# A minibinder against a Lactobacillaceae GNAT acetyltransferase

The surface this minibinder covers is built around an exposed loop of its target, a GNAT-family acetyltransferase from Lactobacillaceae. The loop presents proline, lysine and histidine side chains, and beside it lie a hydrophobic patch and a helix bearing another lysine. The binder is a helical protein of 82 residues. All structures here are computed, so every effect on binding is a prediction and not a measurement.

Target sequence: MNLEFSNAKLEDLPKIMEIERAGFNASEASTEASMSERISLLSDTFIVAKLQKEIVGFVVGPAYNKRYIDDELYEKSLPNDDNDAYQTILSIAVDPKHHGKNIGSQLLNKMVEIAKNNNRKLVTLTCLSRLIPFYEKNGFVNEGKSSSEHANETWFNMVRNV

Starting binder: GVEEHVEYLQDRYGLDDDQFEELKEIMEDLKEYFEEHGPLDDEPNEEFDEIMTRLRSLIREVVEDDEEFEEFEDLVFILLFL

Co-folded model of the target and the binder:
Amino acid sequence: MNLEFSNAKLEDLPKIMEIERAGFNASEASTEASMSERISLLSDTFIVAKLQKEIVGFVVGPAYNKRYIDDELYEKSLPNDDNDAYQTILSIAVDPKHHGKNIGSQLLNKMVEIAKNNNRKLVTLTCLSRLIPFYEKNGFVNEGKSSSEHANETWFNMVRNV
Amino acid sequence: GVEEHVEYLQDRYGLDDDQFEELKEIMEDLKEYFEEHGPLDDEPNEEFDEIMTRLRSLIREVVEDDEEFEEFEDLVFILLFL
């Protein structure tokens, strides 16, 4: 099944928020205001996946100059800096109606491709322990427990070299 | 829970008692599936495909219109994660 990928636009926001709020990460869902800001400032690294014109998933994260994500990055967006060596992922979500179609893996691969095209060295994210096997299958390495405590959960730093 | 969500859908779409019980089983299976497989699914999955086939077959028994079909399907997922 071939997905189409494009940069997020403000017109995509309602569907993006629907997907972001669905599923098992609803308590950690970004606000509409935060996501709108990301579309405006990070569109070059905010990717939507479409199936027959329907948005079925997305991935977003800013360029960054640190290997590991700090919690402040979830709170404020700044425009991507071409000199930042690392690509983050702050949010990745798949419409649960389209589960089992490799959409999550394809979104990860697209972000790695974008990082490579922008001369970035790696992709970095944090995840809950139950997602570690998914990211490891997708070429990420568990680099240990993150300092993050948001949502009163334990987070792990996951890194994939480009 | 699931039973209250199926009661809502029964009232909205006019399910008979057999359709009610079938939808309840389908939604319980979806709930269990997502408890086991997490929010990001990487590979094609026959278990999910089978559950969705059952769901779509049931919805088609009840509604003829394609827009209403999609609304019903969307409501199932909305209620499942509510």
């Amino acid at each position: 099944m071939n997905l189409e990928f494009s940069n997020a636009k403000l017109e995509d926001l309602p569907k993006i928020m629907e997907i972001e709020r669905a599923g098992f990460n609803a308590s950690e869902a970004s606000t509409e205001a935060s996501m709108s800001e990301r579309i405006s400032l990070l569109s070059d690294t905010f990717i939507v996946a479409k199936l027959q014109k329907e948005i079925v998933g997305f991935v977003v994260g800013p360029a960054y100059n640190k290997r590991y994500i700090d919690d402040e990055l979830y709170e404020k967006s700044l425009p991507n800096d071409d000199n930042d060596a690392y690509q983050t992922i702050l949010s990745i979500a798949v419409d649960p109606k389209h589960h089992g179609k490799n959409i999550g893996s394809q979104l990860l691969n697209k972000m790695v491709e974008i990082a490579k095209n922008n001369n970035r060295k790696l992709v970095t994210l944090t995840c809950l322990s139950r997602l570690i096997p998914f990211y490891e299958k997708n070429g990420f390495v568990n680099e240990g427990k993150s300092s993050s405590e948001h949502a009163n959960e334990t987070w792990f730093n996951m890194v994939r070299n480009v | 829970g699931v039973e209250e969500h199926v009661e809502y859908l029964q009232d909205r779409y006019g399910l008979d008692d057999d359709q009610f019980e079938e939808l309840k089983e389908i939604m319980e299976d979806l709930k269990e599936y997502f408890e086991e497989h997490g929010p990001l699914d990487d590979e094609p999955n026959e278990e999910f495909d089978e559950i969705m086939t059952r769901l779509r077959s049931l919805i088609r028994e009840v509604v003829e219109d394609d827009e209403e079909f999609e609304e019903f399907e969307d409501l199932v997922f909305i209620l499942l994660f509510l």

At the start, binder Y33, F34 and F48 gather around target H99. The loop between binder helices 2 and 3 sets L40 against target I92, A93, V94 and F134, and pairs D42 and E43 with target K137. Binder helix 4 covers target P96 and K97. Each design is made from, and compared with, the best so far, called the template.

## 1. F34->Q, P39->E, F77->Y and F81->Y

Checked in silico, F34->Q, P39->E, F77->Y and F81->Y together look like a large downgrade. In the template, all three phenylalanines touch target P96, and binder P39 rests on target F24. The variant finds no reliable placement. Every substitution adds polarity to a largely nonpolar contact, a plausible cost, though none can be singled out.

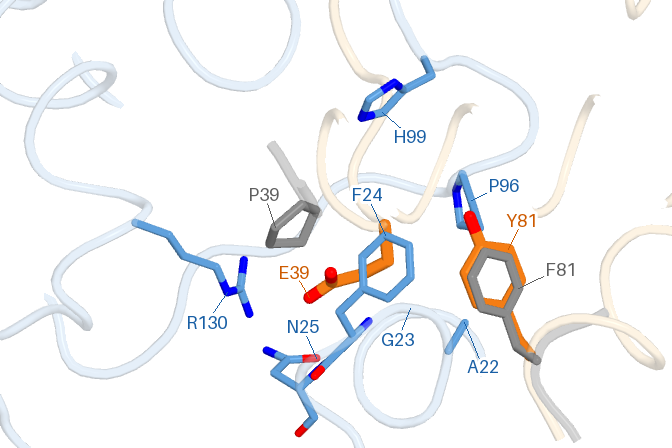
F81->Y and P39->E, overlaid on the template pose near target F24, P96 and H99, with old side chains gray, new ones orange and target residues blue. Only one of the repeated predictions is pictured each time, with dashes for its possible hydrogen bonds; the discussion ignores those that don't recur across predictions.

## 2. R12->K, E43->V, D49->E and E64->D

The entry for R12->K, E43->V, D49->E and E64->D is a predicted regression from the template. Only position 43, in the binder loop, keeps in touch with the target. Valine still lies against target K137 but cannot form glutamate's salt bridge, the likeliest source of the loss.

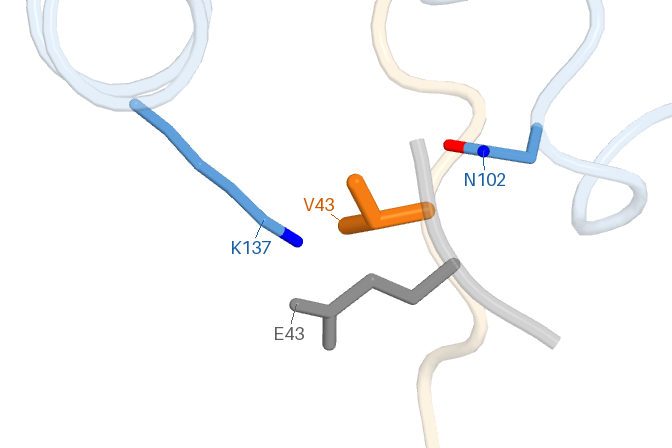
E43->V beside target N102 and K137.

## 3. F34->W, L40->F and F48->L

The substitutions F34->W, L40->F and F48->L severely compromise predicted affinity. Binder F34 and F48 originally flank target H99, while L40 occupies the hydrophobic patch. Afterward, the binding arrangement is uncertain. All three positions stay hydrophobic, which suggests that size and shape matter somewhere in this group.

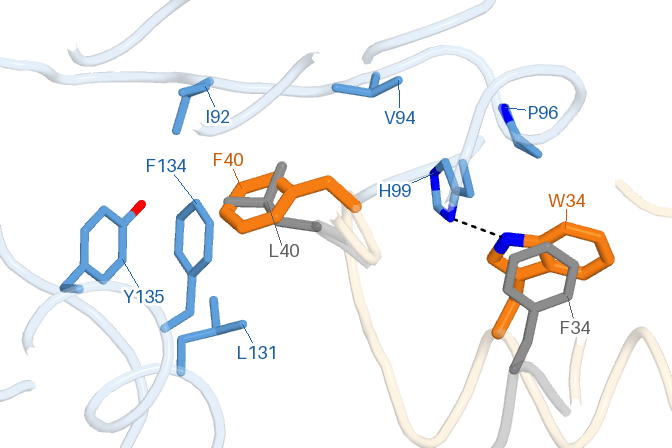
L40->F and F34->W among target I92, V94, P96, H99 and F134.

## 4. D42->E

Should D42->E be made, recognition of the target is expected to deteriorate. The aspartate in the binder loop hydrogen-bonds to target S105 and forms a salt bridge with target K137. Glutamate loses both and instead leans on target N102 and G104. With charge unchanged, the extra methylene probably puts the carboxylate out of register.

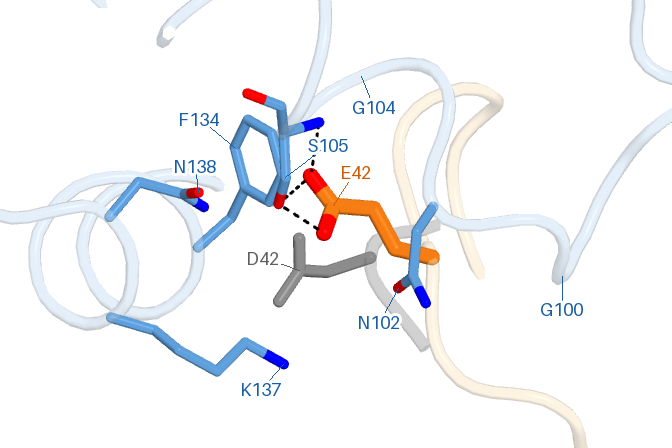
D42->E with target N102, G104, S105 and K137.

## 5. P39->F, E64->D and I78->H

The predicted affinity conferred by P39->F, E64->D and I78->H exceeds that of the template. Binder P39 touches target F24 and makes a backbone hydrogen bond to target H99, whereas phenylalanine spreads across target A22, G23 and P96. On binder helix 4, H78 just grazes target E18, and the terminal L82 gains contact with target E18 and A22. Position 64 stays out of the interface. Broader packing may explain the gain, and all three substitutions carry forward.

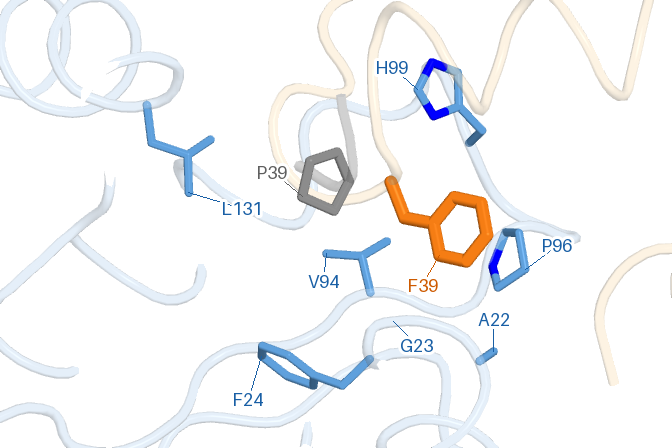
P39->F near target A22, G23, F24 and P96.

## 6. D41->F, E43->H and P44->E

When D41->F, E43->H and P44->E are modeled, the complex is greatly destabilized. In the current template, binder D41 and E43 both form salt bridges with target K137, and binder P44 sits against target G100. The variant has no dependable pose. Removing both acids from the lysine is a likely cost, which an acid at position 44 apparently fails to repay.

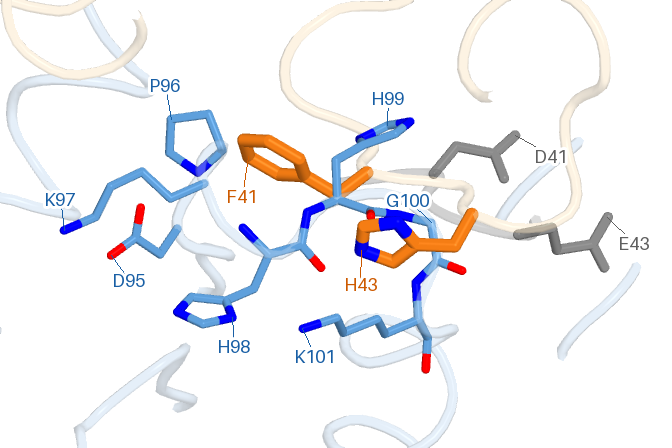
D41->F and E43->H, overlaid on the template pose by the target loop from D95 to K101.

## 7. F39->Y, D42->W and F48->H

On computational inspection, F39->Y, D42->W and F48->H look like a major downgrade. In this template, binder D42 hydrogen-bonds to the backbone of target N102, I103 and G104, while its own backbone pairs with that of target G100, K101 and N102. A small carboxylate suits such a cradle, and tryptophan probably cannot replace it. The variant's position is unresolved, however, and the more polar rings at 39 and 48 may contribute.

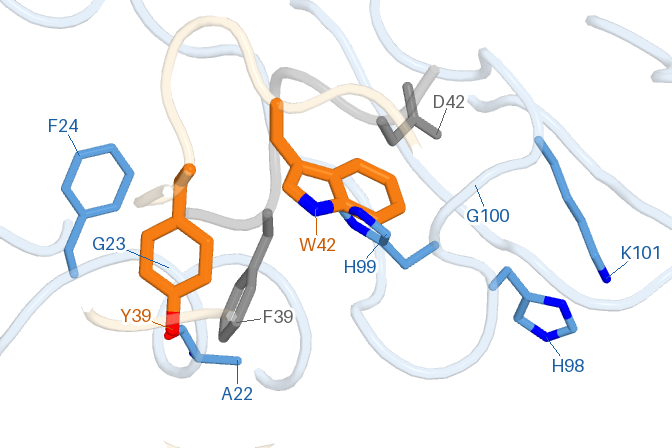
D42->W and F39->Y, overlaid on the template pose near target A22, G23, H99 and G100.

## 8. E43->T, D74->Y and F81->Y

E43->T, D74->Y and F81->Y register as a steep predicted regression from the template. The original binder residues meet target K137, K97 and P96, respectively, and no trustworthy complex emerges without them. Withdrawing acids from two lysines is a reasonable explanation, though the added hydroxyl at 81 may also count.

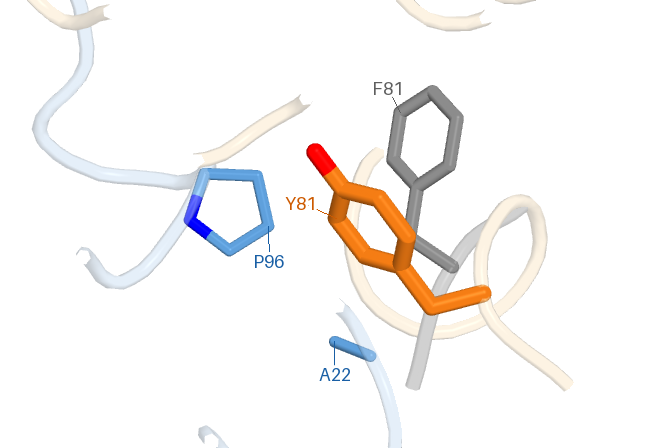
F81->Y, overlaid on the template pose beside target A22 and P96.

## 9. F39->L, D42->T, E43->S and L82->A

Together, F39->L, D42->T, E43->S and L82->A sharply compromise computed affinity. They remove the acids facing the target's backbone cradle and K137, and shrink two hydrophobic side chains that touch target A22. The binder cannot be placed with confidence, so the polar and packing costs remain inseparable.

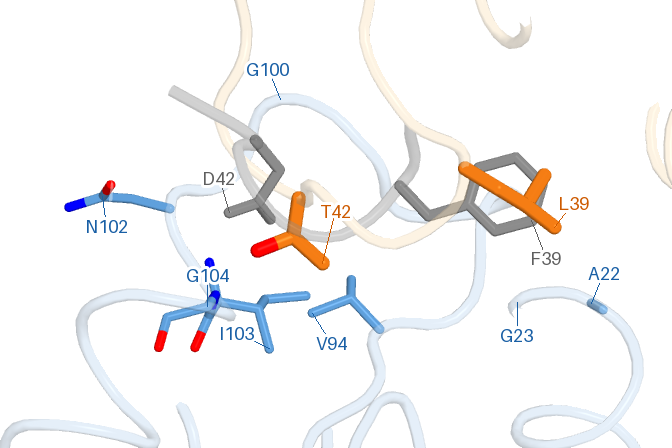
D42->T and F39->L, overlaid on the template pose near target A22, G23, N102 and G104.

## 10. Y8->F

With Y8->F, recognition of the target is predicted to improve. Neither residue at this helix 1 position holds a contact with the target. Elsewhere, binder E35 and F81 reach target F24, and F81 gains a backbone hydrogen bond with target G23. The effect is presumably indirect, perhaps through the binder's own packing. This design becomes the template.

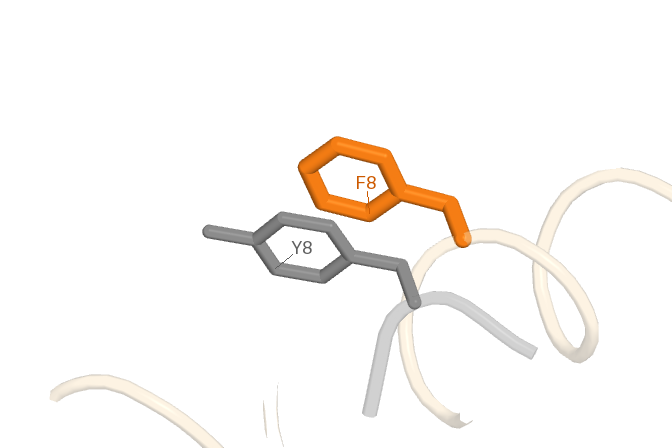
Y8->F, with no target residue close enough to draw.

## 11. F39->T

The modeled affinity conferred by F39->T trails that of the template by a wide margin. The binder's phenyl ring spans target A22, G23 and P96, and the threonine variant settles into no clear pose. In this sequence background, the smaller and more polar residue seems unable to stand in for the ring.

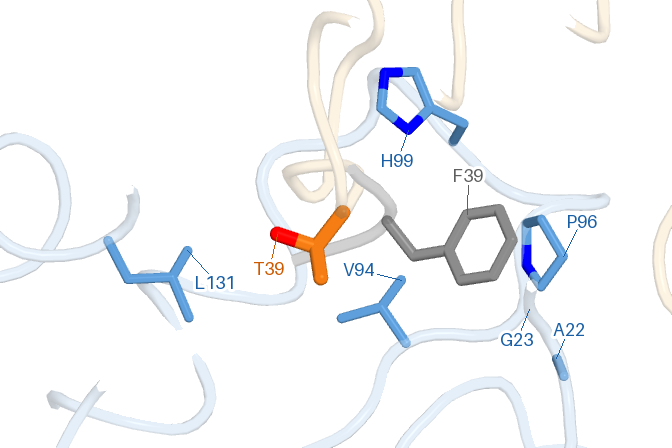
F39->T, overlaid on the template pose near target A22, G23 and P96.

## 12. E35->K

When E35->K is modeled, the stability of the complex is essentially unaffected. This position on binder helix 2 loses touch with target F24, and binder F81 gives up both target F24 and its hydrogen bond to target G23. These contacts therefore appear dispensable and may not explain the gain from Y8->F. The template stays as it is.

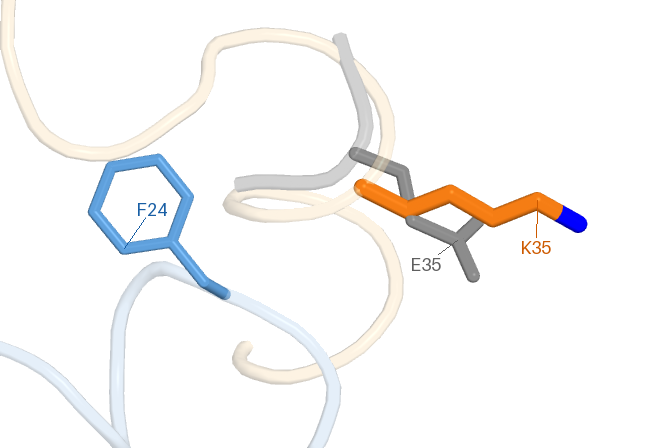
E35->K beside target F24.

## 13. M52->K

Checked in silico, M52->K looks like a downgrade. The methionine on binder helix 3 makes no lasting target contact, while lysine hydrogen-bonds to the backbone of target K97. Meanwhile, binder L82 leaves target E18 and A22, and binder F81 loses its bond to target G23. A charge here may disturb the binder's packing by more than the new bond is worth.

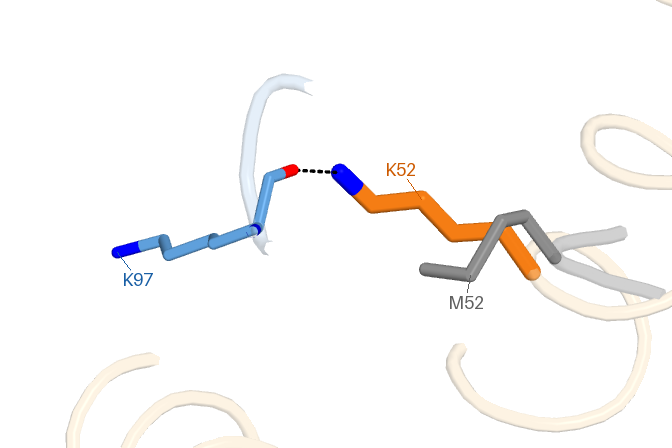
M52->K beside target K97.

## 14. F20->A, Y33->F, E35->K and F39->T

The entry for F20->A, Y33->F, E35->K and F39->T is a predicted improvement on the template. On binder helix 2, position 20 remains outside the interface, F33 stays against target H99 without tyrosine's hydrogen bond, and K35 releases target F24. Binder T39 retains only target P96. Binder D42 gains target V94, binder F81 trades target G23 and F24 for A22, and binder L82 leaves target E18.

Alone, F39->T is very damaging in the models and E35->K is neutral, so F20->A, Y33->F or the combination probably changes what the loop tolerates. The contacts do not show how. All four substitutions carry forward.

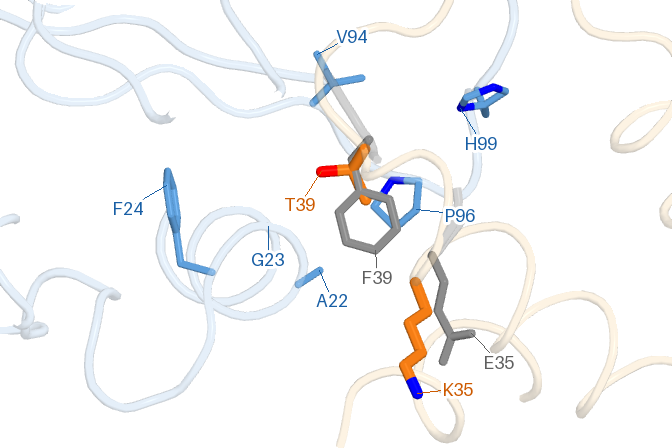
F39->T and E35->K near target A22, G23, F24 and P96.

## 15. F77->Y

The F77->Y substitution greatly compromises predicted affinity. Both rings reach from binder helix 4 to target P96 and K97, and binder F34 and F81 even gain contact with target F24. The contacts thus leave the loss unexplained. One possibility is that the hydroxyl is shielded from water without finding a partner.

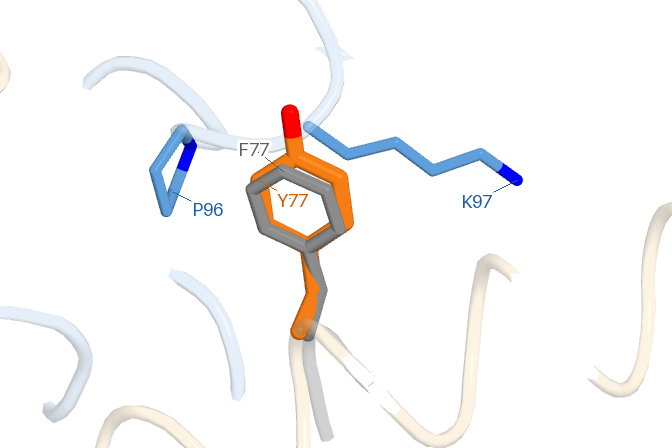
F77->Y against target P96 and K97.

## 16. D42->N, E43->K and F81->M

Should D42->N, E43->K and F81->M be made, recognition is expected to deteriorate badly. They neutralize the acid in the target's backbone cradle, reverse the charge facing target K137, and remove a ring from target A22 and P96. No convincing pose remains, and any of the three could be responsible.

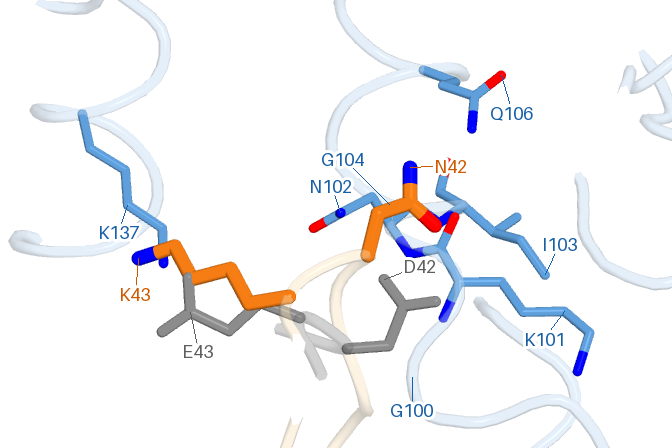
D42->N and E43->K, overlaid on the template pose near target G100 to G104 and K137.

## What the target asks of a binder

Design 14 is the best overall, with a confidently modeled interface and far better predicted binding than the start. Its net substitutions are Y8->F, F20->A, Y33->F, E35->K, P39->T, E64->D and I78->H.

Final binder: GVEEHVEFLQDRYGLDDDQAEELKEIMEDLKEFFKEHGTLDDEPNEEFDEIMTRLRSLIREVVDDDEEFEEFEDLVFHLLFL

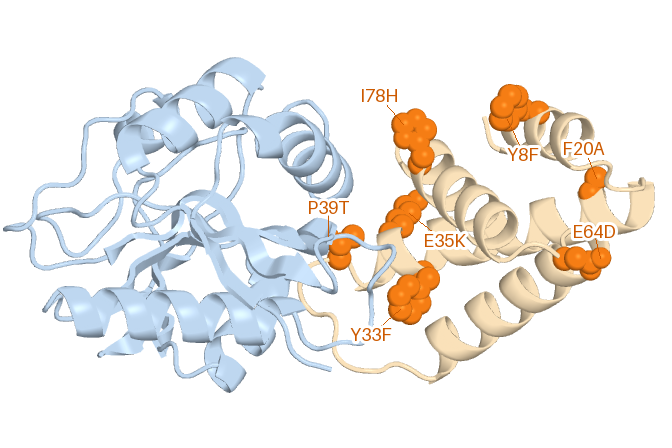
The final complex, with the target pale blue, the binder pale orange and side chains that differ from the start as orange spheres.

The predictions favor an acidic binder loop, with a short aspartate at 42 against the target backbone from G100 to G104, and acids at 41 and 43 facing target K137. Next to them, binder L40 supplies an aliphatic contact with target I92, L131 and F134. The favored design also surrounds target P96 and H99 with phenylalanines at binder positions 33, 34, 48, 77 and 81, while binder D74 pairs with target K97. Among these positions, only 42 and 77 are tested by single substitutions.

The models argue against lengthening D42, adding a hydroxyl to F77 or placing lysine at 52. Less directly, they disfavor stripping the loop's acids or reshaping several hydrophobic contacts at once. Binder position 39 depends on context, taking phenylalanine in one background and threonine in another, so it is best chosen together with the rest of the binder.